# A nanobody against a Streptomyces peptidyl carrier protein

One serine defines a peptidyl carrier protein, for it bears the phosphopantetheine arm on which cargo travels between enzymes. The target here was a type II peptidyl carrier protein from an unclassified Streptomyces, and the binder was a nanobody, numbered sequentially along its chain. All structures and binding outcomes described here were computed, not measured.

Target sequence: MIGPLWREEPDMRGASWDARLEAIVRENCPHLDDDVSLTADDLLVDLGLDSLAMAAIVVQTEETFGFVFPDDELTAETFATMGTVWEAVSRLLATAR

Starting nanobody: QVQLVESGGGLVQTGGSLRLSCAASGRTLSVFAVGWFRQAPGKEREFVSSIRWRGGKKFYANSVKGRFTISRDNAKNTVYLQMNSLKAEDTAVYYCAAQGWLSIGEDDEEDYTYWGQGTQVTVSS

A model of the two together, with the target as the first chain:
Amino acid sequence: MIGPLWREEPDMRGASWDARLEAIVRENCPHLDDDVSLTADDLLVDLGLDSLAMAAIVVQTEETFGFVFPDDELTAETFATMGTVWEAVSRLLATAR
Amino acid sequence: QVQLVESGGGLVQTGGSLRLSCAASGRTLSVFAVGWFRQAPGKEREFVSSIRWRGGKKFYANSVKGRFTISRDNAKNTVYLQMNSLKAEDTAVYYCAAQGWLSIGEDDEEDYTYWGQGTQVTVSS
């Protein structure tokens, strides 16, 4: 029986967002090991950051991608996960063009 | 580490006004929002108003809309609550509270990590 000896799985987790966003998050999470993969569903609050680190992530994201988050994007939903942050960034970048 | 110091409480007659101040110090870059809660004797603490540190978006409990105004002075790291048309039911200890970026919310006290000591407001006939 040669069912798949490997299971076909999506391996696009790291490709779900711009690498610069991941670098910003990792720079502000000193307890996050380099070899741990982040997924779109990882809660940012679970990455071992504090509120100052989160504020820095927001500012560094704005500086890196060239926008300022509007007030209506400053919600718990927007900053819940890597995926939700990237969706907001992508939307804001598309609007700016 | 954020420290909050309230001031401006006191005794005032019905229909009068008071302005409360909340001075924030310490790691204030970690602050997402500052709010006011109040607790009357024998009652649970309830939300009054909040303002986002960044951008200044404001929220009010229905019982104070149109009578209370929250504002912020960025240069002084201070939030104000202007209370007009005061009623006896506004009598309470008023607390300033701050939430960080990990607990974004608006009117739920569980989202507020830092608390002041409170200032008494008494409205008499």

That serine, target S51, adjoined a hydrophobic patch comprising L52, M54, A55, V58 and L74. The nanobody covered the patch with W101 and L102 of CDR3 and with S30 and F32 of CDR1. At the margins, its R27 and R54 formed salt bridges with target D50 and E62, respectively. Each mutant was compared with its parent, the best design up to that point.

## T28→Y/W101→F/Y114→F

With T28→Y/W101→F/Y114→F, predicted binding went up. In CDR1, T28 had made no steady contact, whereas Y28 lay against target A55, A56 and V59 and hydrogen-bonded to Q60. F101 gave up the tryptophan's contacts with target S51 and A55, kept M54, V58 and L74, and reached F79. F114 only grazed target S51.

The pose shifted, bringing nanobody V31 onto the patch while R27 lost its salt bridge and S30 its packing. Broader hydrophobic coverage plausibly outweighed these losses, though no substitution was tested alone. This mutant became the parent.

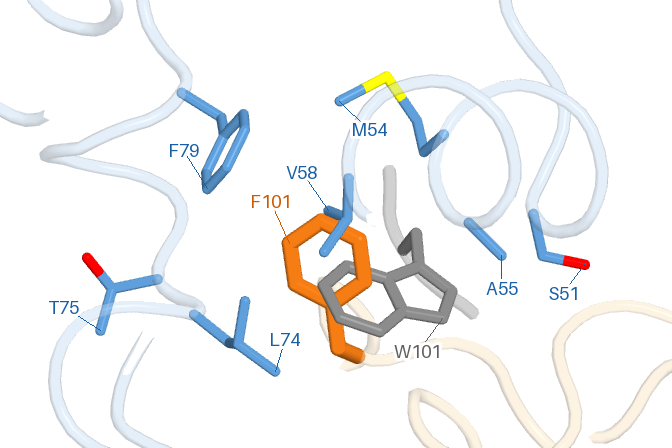
W101→F among target M54, V58, L74 and F79, with the old side chain in gray, the new in orange and target residues in blue. In every panel, a dashed line is a polar contact in that particular model; the text follows the consensus of the predictions, so the two can differ.

## Q99→G/F114→Y

Q99→G/F114→Y seemed to diminish predicted affinity. CDR3 position 99 made no steady contact in either form, and Y114 brushed target L52 instead of S51. Nanobody F101 exchanged target F79 for A55, while L102 left A76 for L74 and F79. A flexible glycine may have let the loop settle less favorably. The parent was kept.

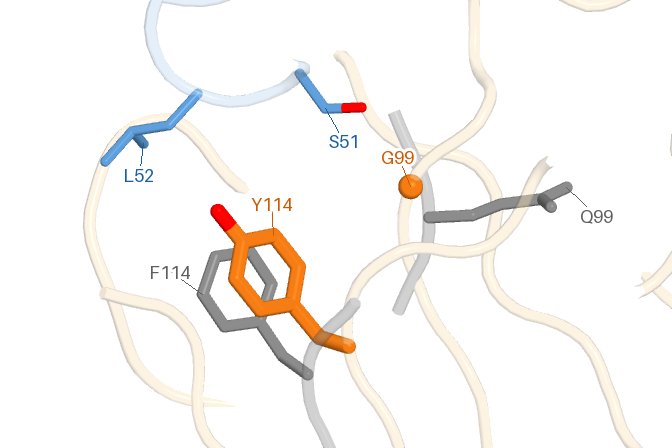
F114→Y and Q99→G, shown with target S51 and L52.

## I104→P/D108→S/F114→Y

Predicted binding after I104→P/D108→S/F114→Y was far worse than the parent's, and no reliable pose emerged. Of these CDR3 positions, only 114 had touched the target, and lightly, so lost contacts hardly explained the result. Proline restricts the backbone and might have distorted the loop bearing F101 and L102.

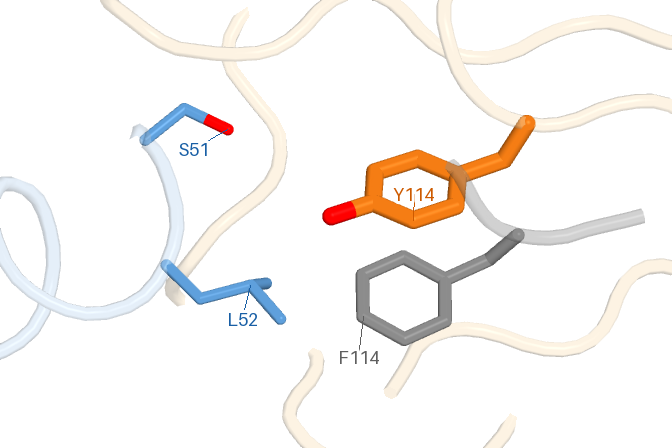
F114→Y beside target S51 and L52.

## F32→W/G55→I/F114→G

With F32→W/G55→I/F114→G, predicted binding fell sharply and the complex could not be modelled with confidence. F32 of CDR1 had rested on target S51, L52 and A55, where tryptophan may have been too large. Isoleucine also added bulk at CDR2 position 55, near target D71, and glycine removed the ring at 114.

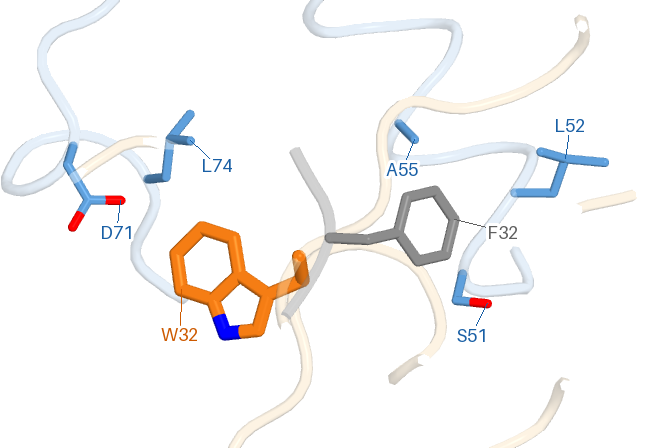
F32→W near target S51, L52 and A55, with the mutant laid onto the parent's pose.

## R54→L/G55→N/F101→L

R54→L/G55→N/F101→L appeared to reduce predicted affinity greatly, leaving the pose uncertain. R54 of CDR2 had paired with target E62, hydrogen-bonded to the F69 backbone and leaned on D71 and L74. Leucine could supply neither polar interaction. The mutant also lost the central aromatic ring at 101 and the glycine near target D71, so the cause was ambiguous.

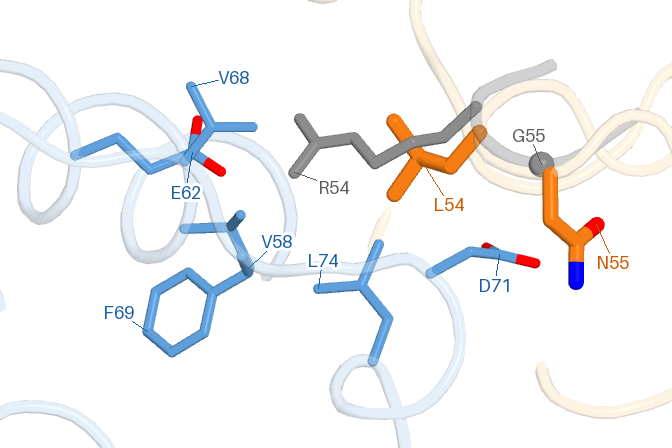
R54→L and G55→N near target E62, F69 and D71, with the mutant superposed on the parent's pose.

## Y28→T/F101→W/L102→F

After Y28→T/F101→W/L102→F, computed binding was far below the parent's, with no dependable pose. The two reversions withdrew the tyrosine from the target helix and restored the larger ring at 101. L102, which had contacted target M54 and A76, grew as well. Two enlarged neighbors may have crowded the patch.

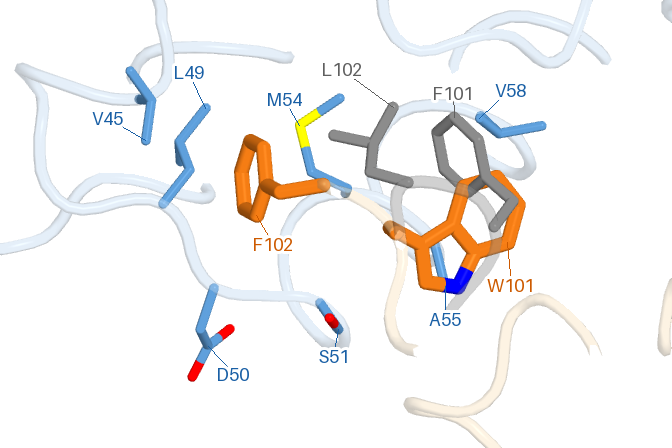
F101→W and L102→F near target S51, M54, A55 and V58.

## R52→Y/G100→I

With R52→Y/G100→I, predicted binding dropped steeply. R52 of CDR2 had formed a salt bridge with target D71, but tyrosine found no steady partner. In CDR3, I100 packed against target S51, M54 and A55, where glycine had merely skimmed S51. Nanobody T113 gained a hydrogen bond to target S51, yet V31, F32 and R54 each lost packing. The added bulk may have displaced better contacts than it made.

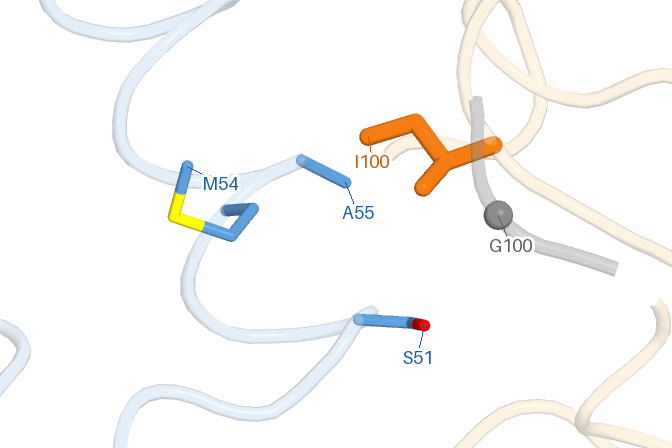
G100→I against target S51, M54 and A55.

## S30→E/G55→R/F101→I

S30→E/G55→R/F101→I seemed to lower predicted affinity severely. E30, like the serine before it, only grazed target V59. R55 formed a salt bridge with target D71, but nanobody R52 lost its own, so one ion pair simply replaced another. I101 held target L74 and F79 while releasing M54 and V58, suggesting that a short, branched side chain could not span the patch.

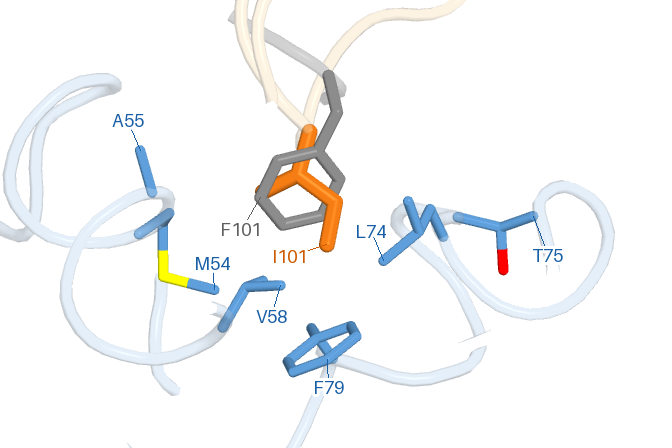
F101→I among target M54, V58, L74 and F79.

## V31→P/F32→Y/F101→L

Predicted binding after V31→P/F32→Y/F101→L was much poorer than the parent's, and the nanobody could not be placed reliably. All three positions had lain on the patch, with V31 touching target A55, V58 and L74. Proline may have bent CDR1, tyrosine brought a hydroxyl toward a largely nonpolar surface, and leucine offered less area than phenylalanine.

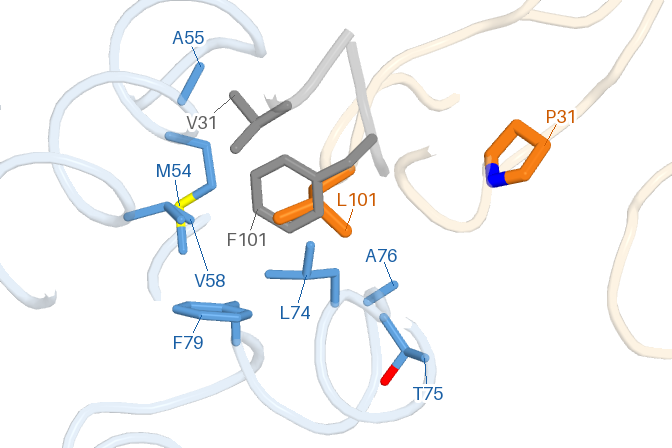
F101→L and V31→P near target M54, A55, V58 and L74.

## G55→N/F101→I

With G55→N/F101→I, predicted binding went down. N55 hydrogen-bonded to target D71, while nanobody R52 and R54 lost their contacts with that residue. Of the phenylalanine's target partners, I101 retained only L74. Nanobody L102 picked up target L74 and F79, but apparently did not make up for the missing ring.

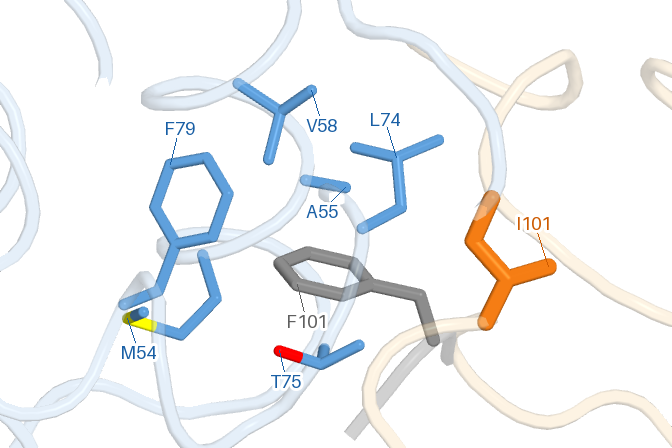
F101→I with target M54, V58, L74 and F79.

## R54→H/F101→L

R54→H/F101→L appeared to weaken predicted affinity greatly, and no credible pose remained. Histidine is shorter than arginine and usually neutral, making it a poor replacement opposite target E62. With F101 also gone, a polar anchor and the hydrophobic center were probably compromised together.

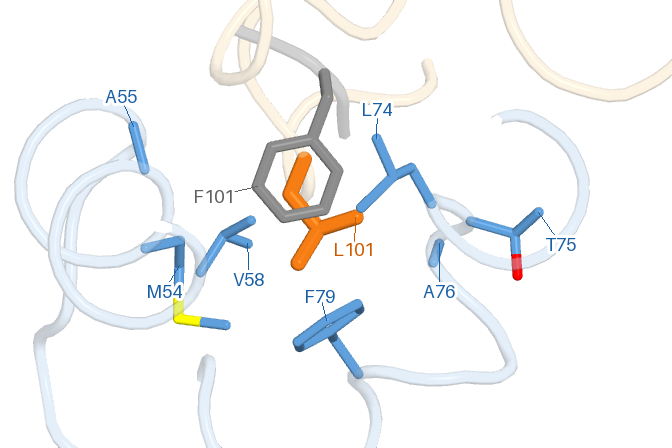
F101→L beside target M54, V58, L74 and F79.

## Y28→T/K58→T/F101→P

After Y28→T/K58→T/F101→P, computed binding was far worse than the parent's and the pose was unresolved. K58 of CDR2 had made no steady contact. The other substitutions removed the rings covering target A55, A56 and V59 on one side and M54, V58, L74 and F79 on the other, the likelier source of the loss.

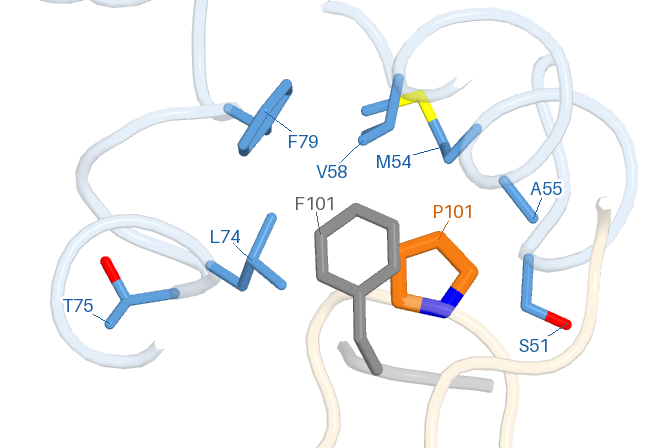
F101→P near target M54, V58, L74 and F79.

## V31→R/G55→Y

With V31→R/G55→Y, predicted binding declined sharply, with no trustworthy pose. Arginine put a long, charged side chain where valine had fitted against target A55, V58 and L74. Tyrosine added a large ring near target D71. Either could have obstructed close approach.

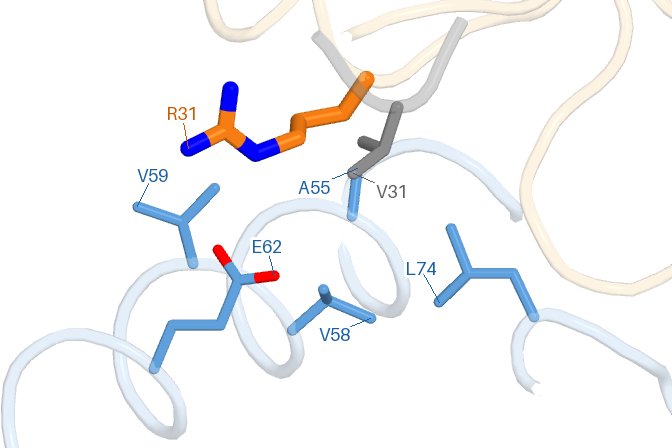
V31→R near target A55, V58 and L74.

## R54→T/L102→Y

R54→T/L102→Y seemed to cost much of the predicted affinity, and the binding mode became uncertain. Threonine lacked the charge and reach that arginine had used at target E62 and F69. Tyrosine, like phenylalanine earlier, may have been too bulky for the leucine's place against target M54 and A76.

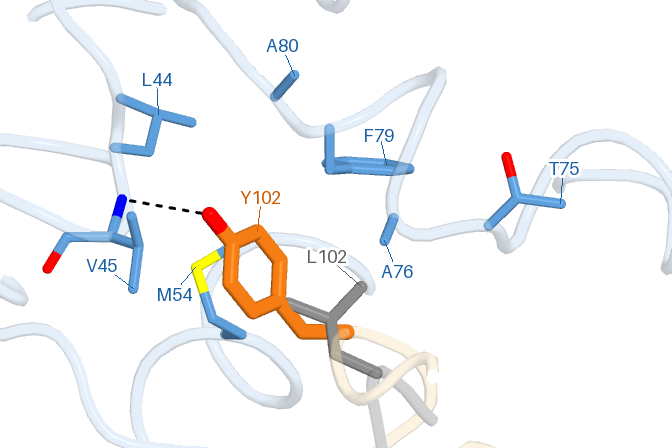
L102→Y near target M54, A76 and F79.

## L29→F/K58→T/T113→D

Predicted binding after L29→F/K58→T/T113→D was better than the parent's. T113 of CDR3 had only brushed target S51, whereas D113 hydrogen-bonded to it, as suits a carboxylate facing a serine. Positions 29 and 58 made no steady contact before or after, although indirect effects remained possible.

Nanobody W53 gained packing on target L74 as V31 lost it. Nanobody R52 and R54 both let go of target D71, so the salt bridge there was evidently dispensable. This mutant became the parent.

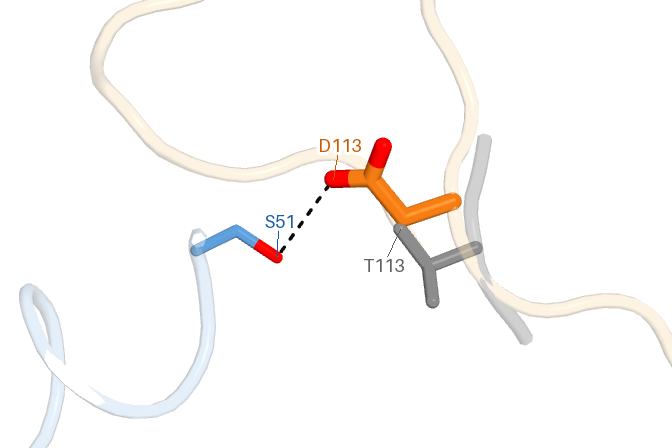
T113→D beside target S51.

## R27→F/D108→S

With R27→F/D108→S, predicted binding rose. R27 of CDR1, which had no steady partner in the parent, gave way to a ring that packed on target L52. Nanobody F114 and framework V2 also closed on that leucine, while Y28 lost its hydrogen bond to target Q60. Position 108 remained clear of the target. Burial of L52 was the likeliest explanation, and both substitutions were carried forward.

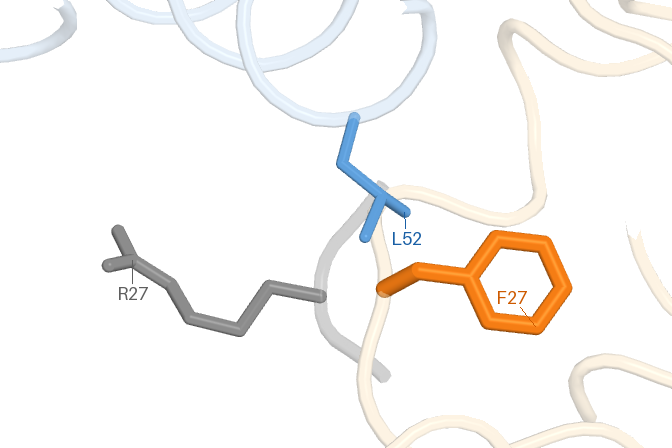
R27→F against target L52, with the parent laid onto the mutant's pose.

## V34→I/K57→S

V34→I/K57→S seemed to leave predicted affinity about intact. Neither CDR1 position 34 nor CDR2 position 57 made steady contact before or after, consistent with their tolerance of these changes. The parent was retained.

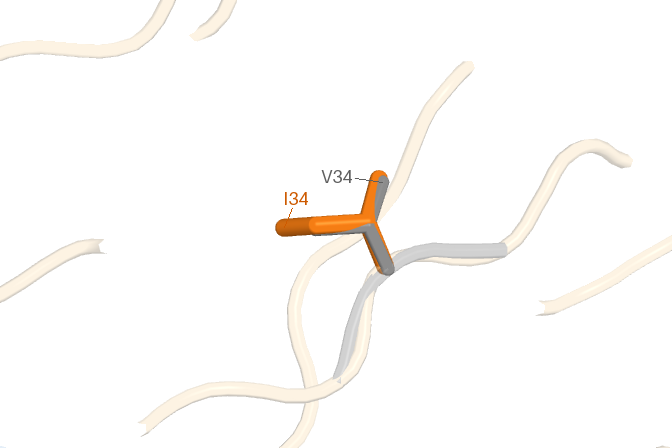
V34→I, with no target residue close enough to be drawn.

## Y28→N/R54→S

After Y28→N/R54→S, predicted binding was far weaker than the parent's, with no convincing pose. Asparagine lacked the broad face that tyrosine had laid on target A55, A56 and V59. Serine could not reproduce the arginine's bonds to target E62 and F69. The parent stood.

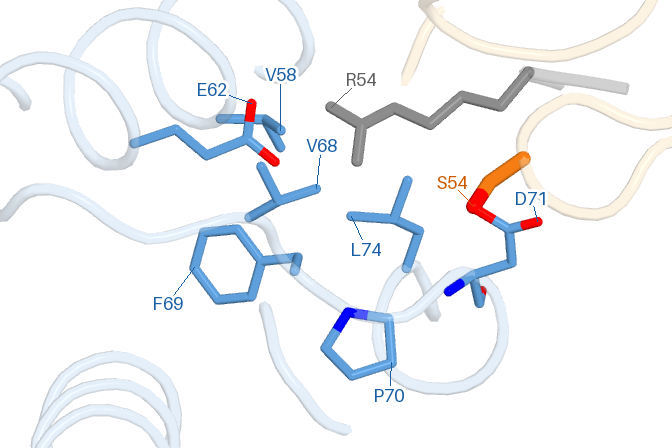
R54→S near target E62 and F69, with the mutant placed on the parent's pose.

## What the target favored

The best design was the R27→F/D108→S mutant, which carried R27→F/T28→Y/L29→F/K58→T/W101→F/D108→S/T113→D/Y114→F relative to the start. Its interface was modelled confidently, and its predicted binding was far better than that of the starting nanobody.

Final nanobody: QVQLVESGGGLVQTGGSLRLSCAASGFYFSVFAVGWFRQAPGKEREFVSSIRWRGGKTFYANSVKGRFTISRDNAKNTVYLQMNSLKAEDTAVYYCAAQGFLSIGEDSEEDYDFWGQGTQVTVSS

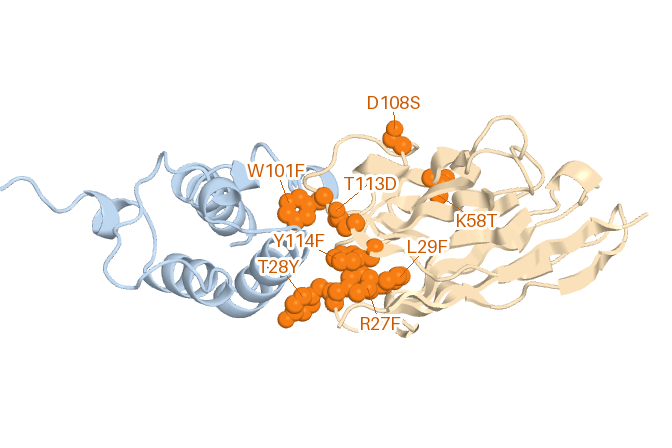
The final complex, with the target in pale blue, the nanobody in pale orange and side chains that differ from the start as orange spheres.

The predictions favored broad hydrophobic coverage built around aromatic rings. Nanobody F101 spanned target M54, V58, L74, T75 and F79, with L102 alongside on M54 and A76. Nanobody Y28, V31 and F32 covered the helix around target A55, and F27, F114 and V2 gathered around target L52.

At the rim, the predictions favored a long, positive side chain at nanobody position 54 for target E62 and the F69 backbone, and a hydrogen-bond acceptor at 113 for target S51. Nanobody W53 packed on target D71 and L74 and hydrogen-bonded to the D71 backbone.

Predicted binding fell in every mutant that replaced Y28, R54 or F101, put proline or arginine at 31, enlarged F32, G55, G100 or L102, or introduced proline into CDR3. These substitutions always came with others, so their individual costs remained uncertain. On balance, the predictions favored preserving the close-fitting center and extending it at the edges, and a new bond to target D71 did not rescue mutants that had lost central packing.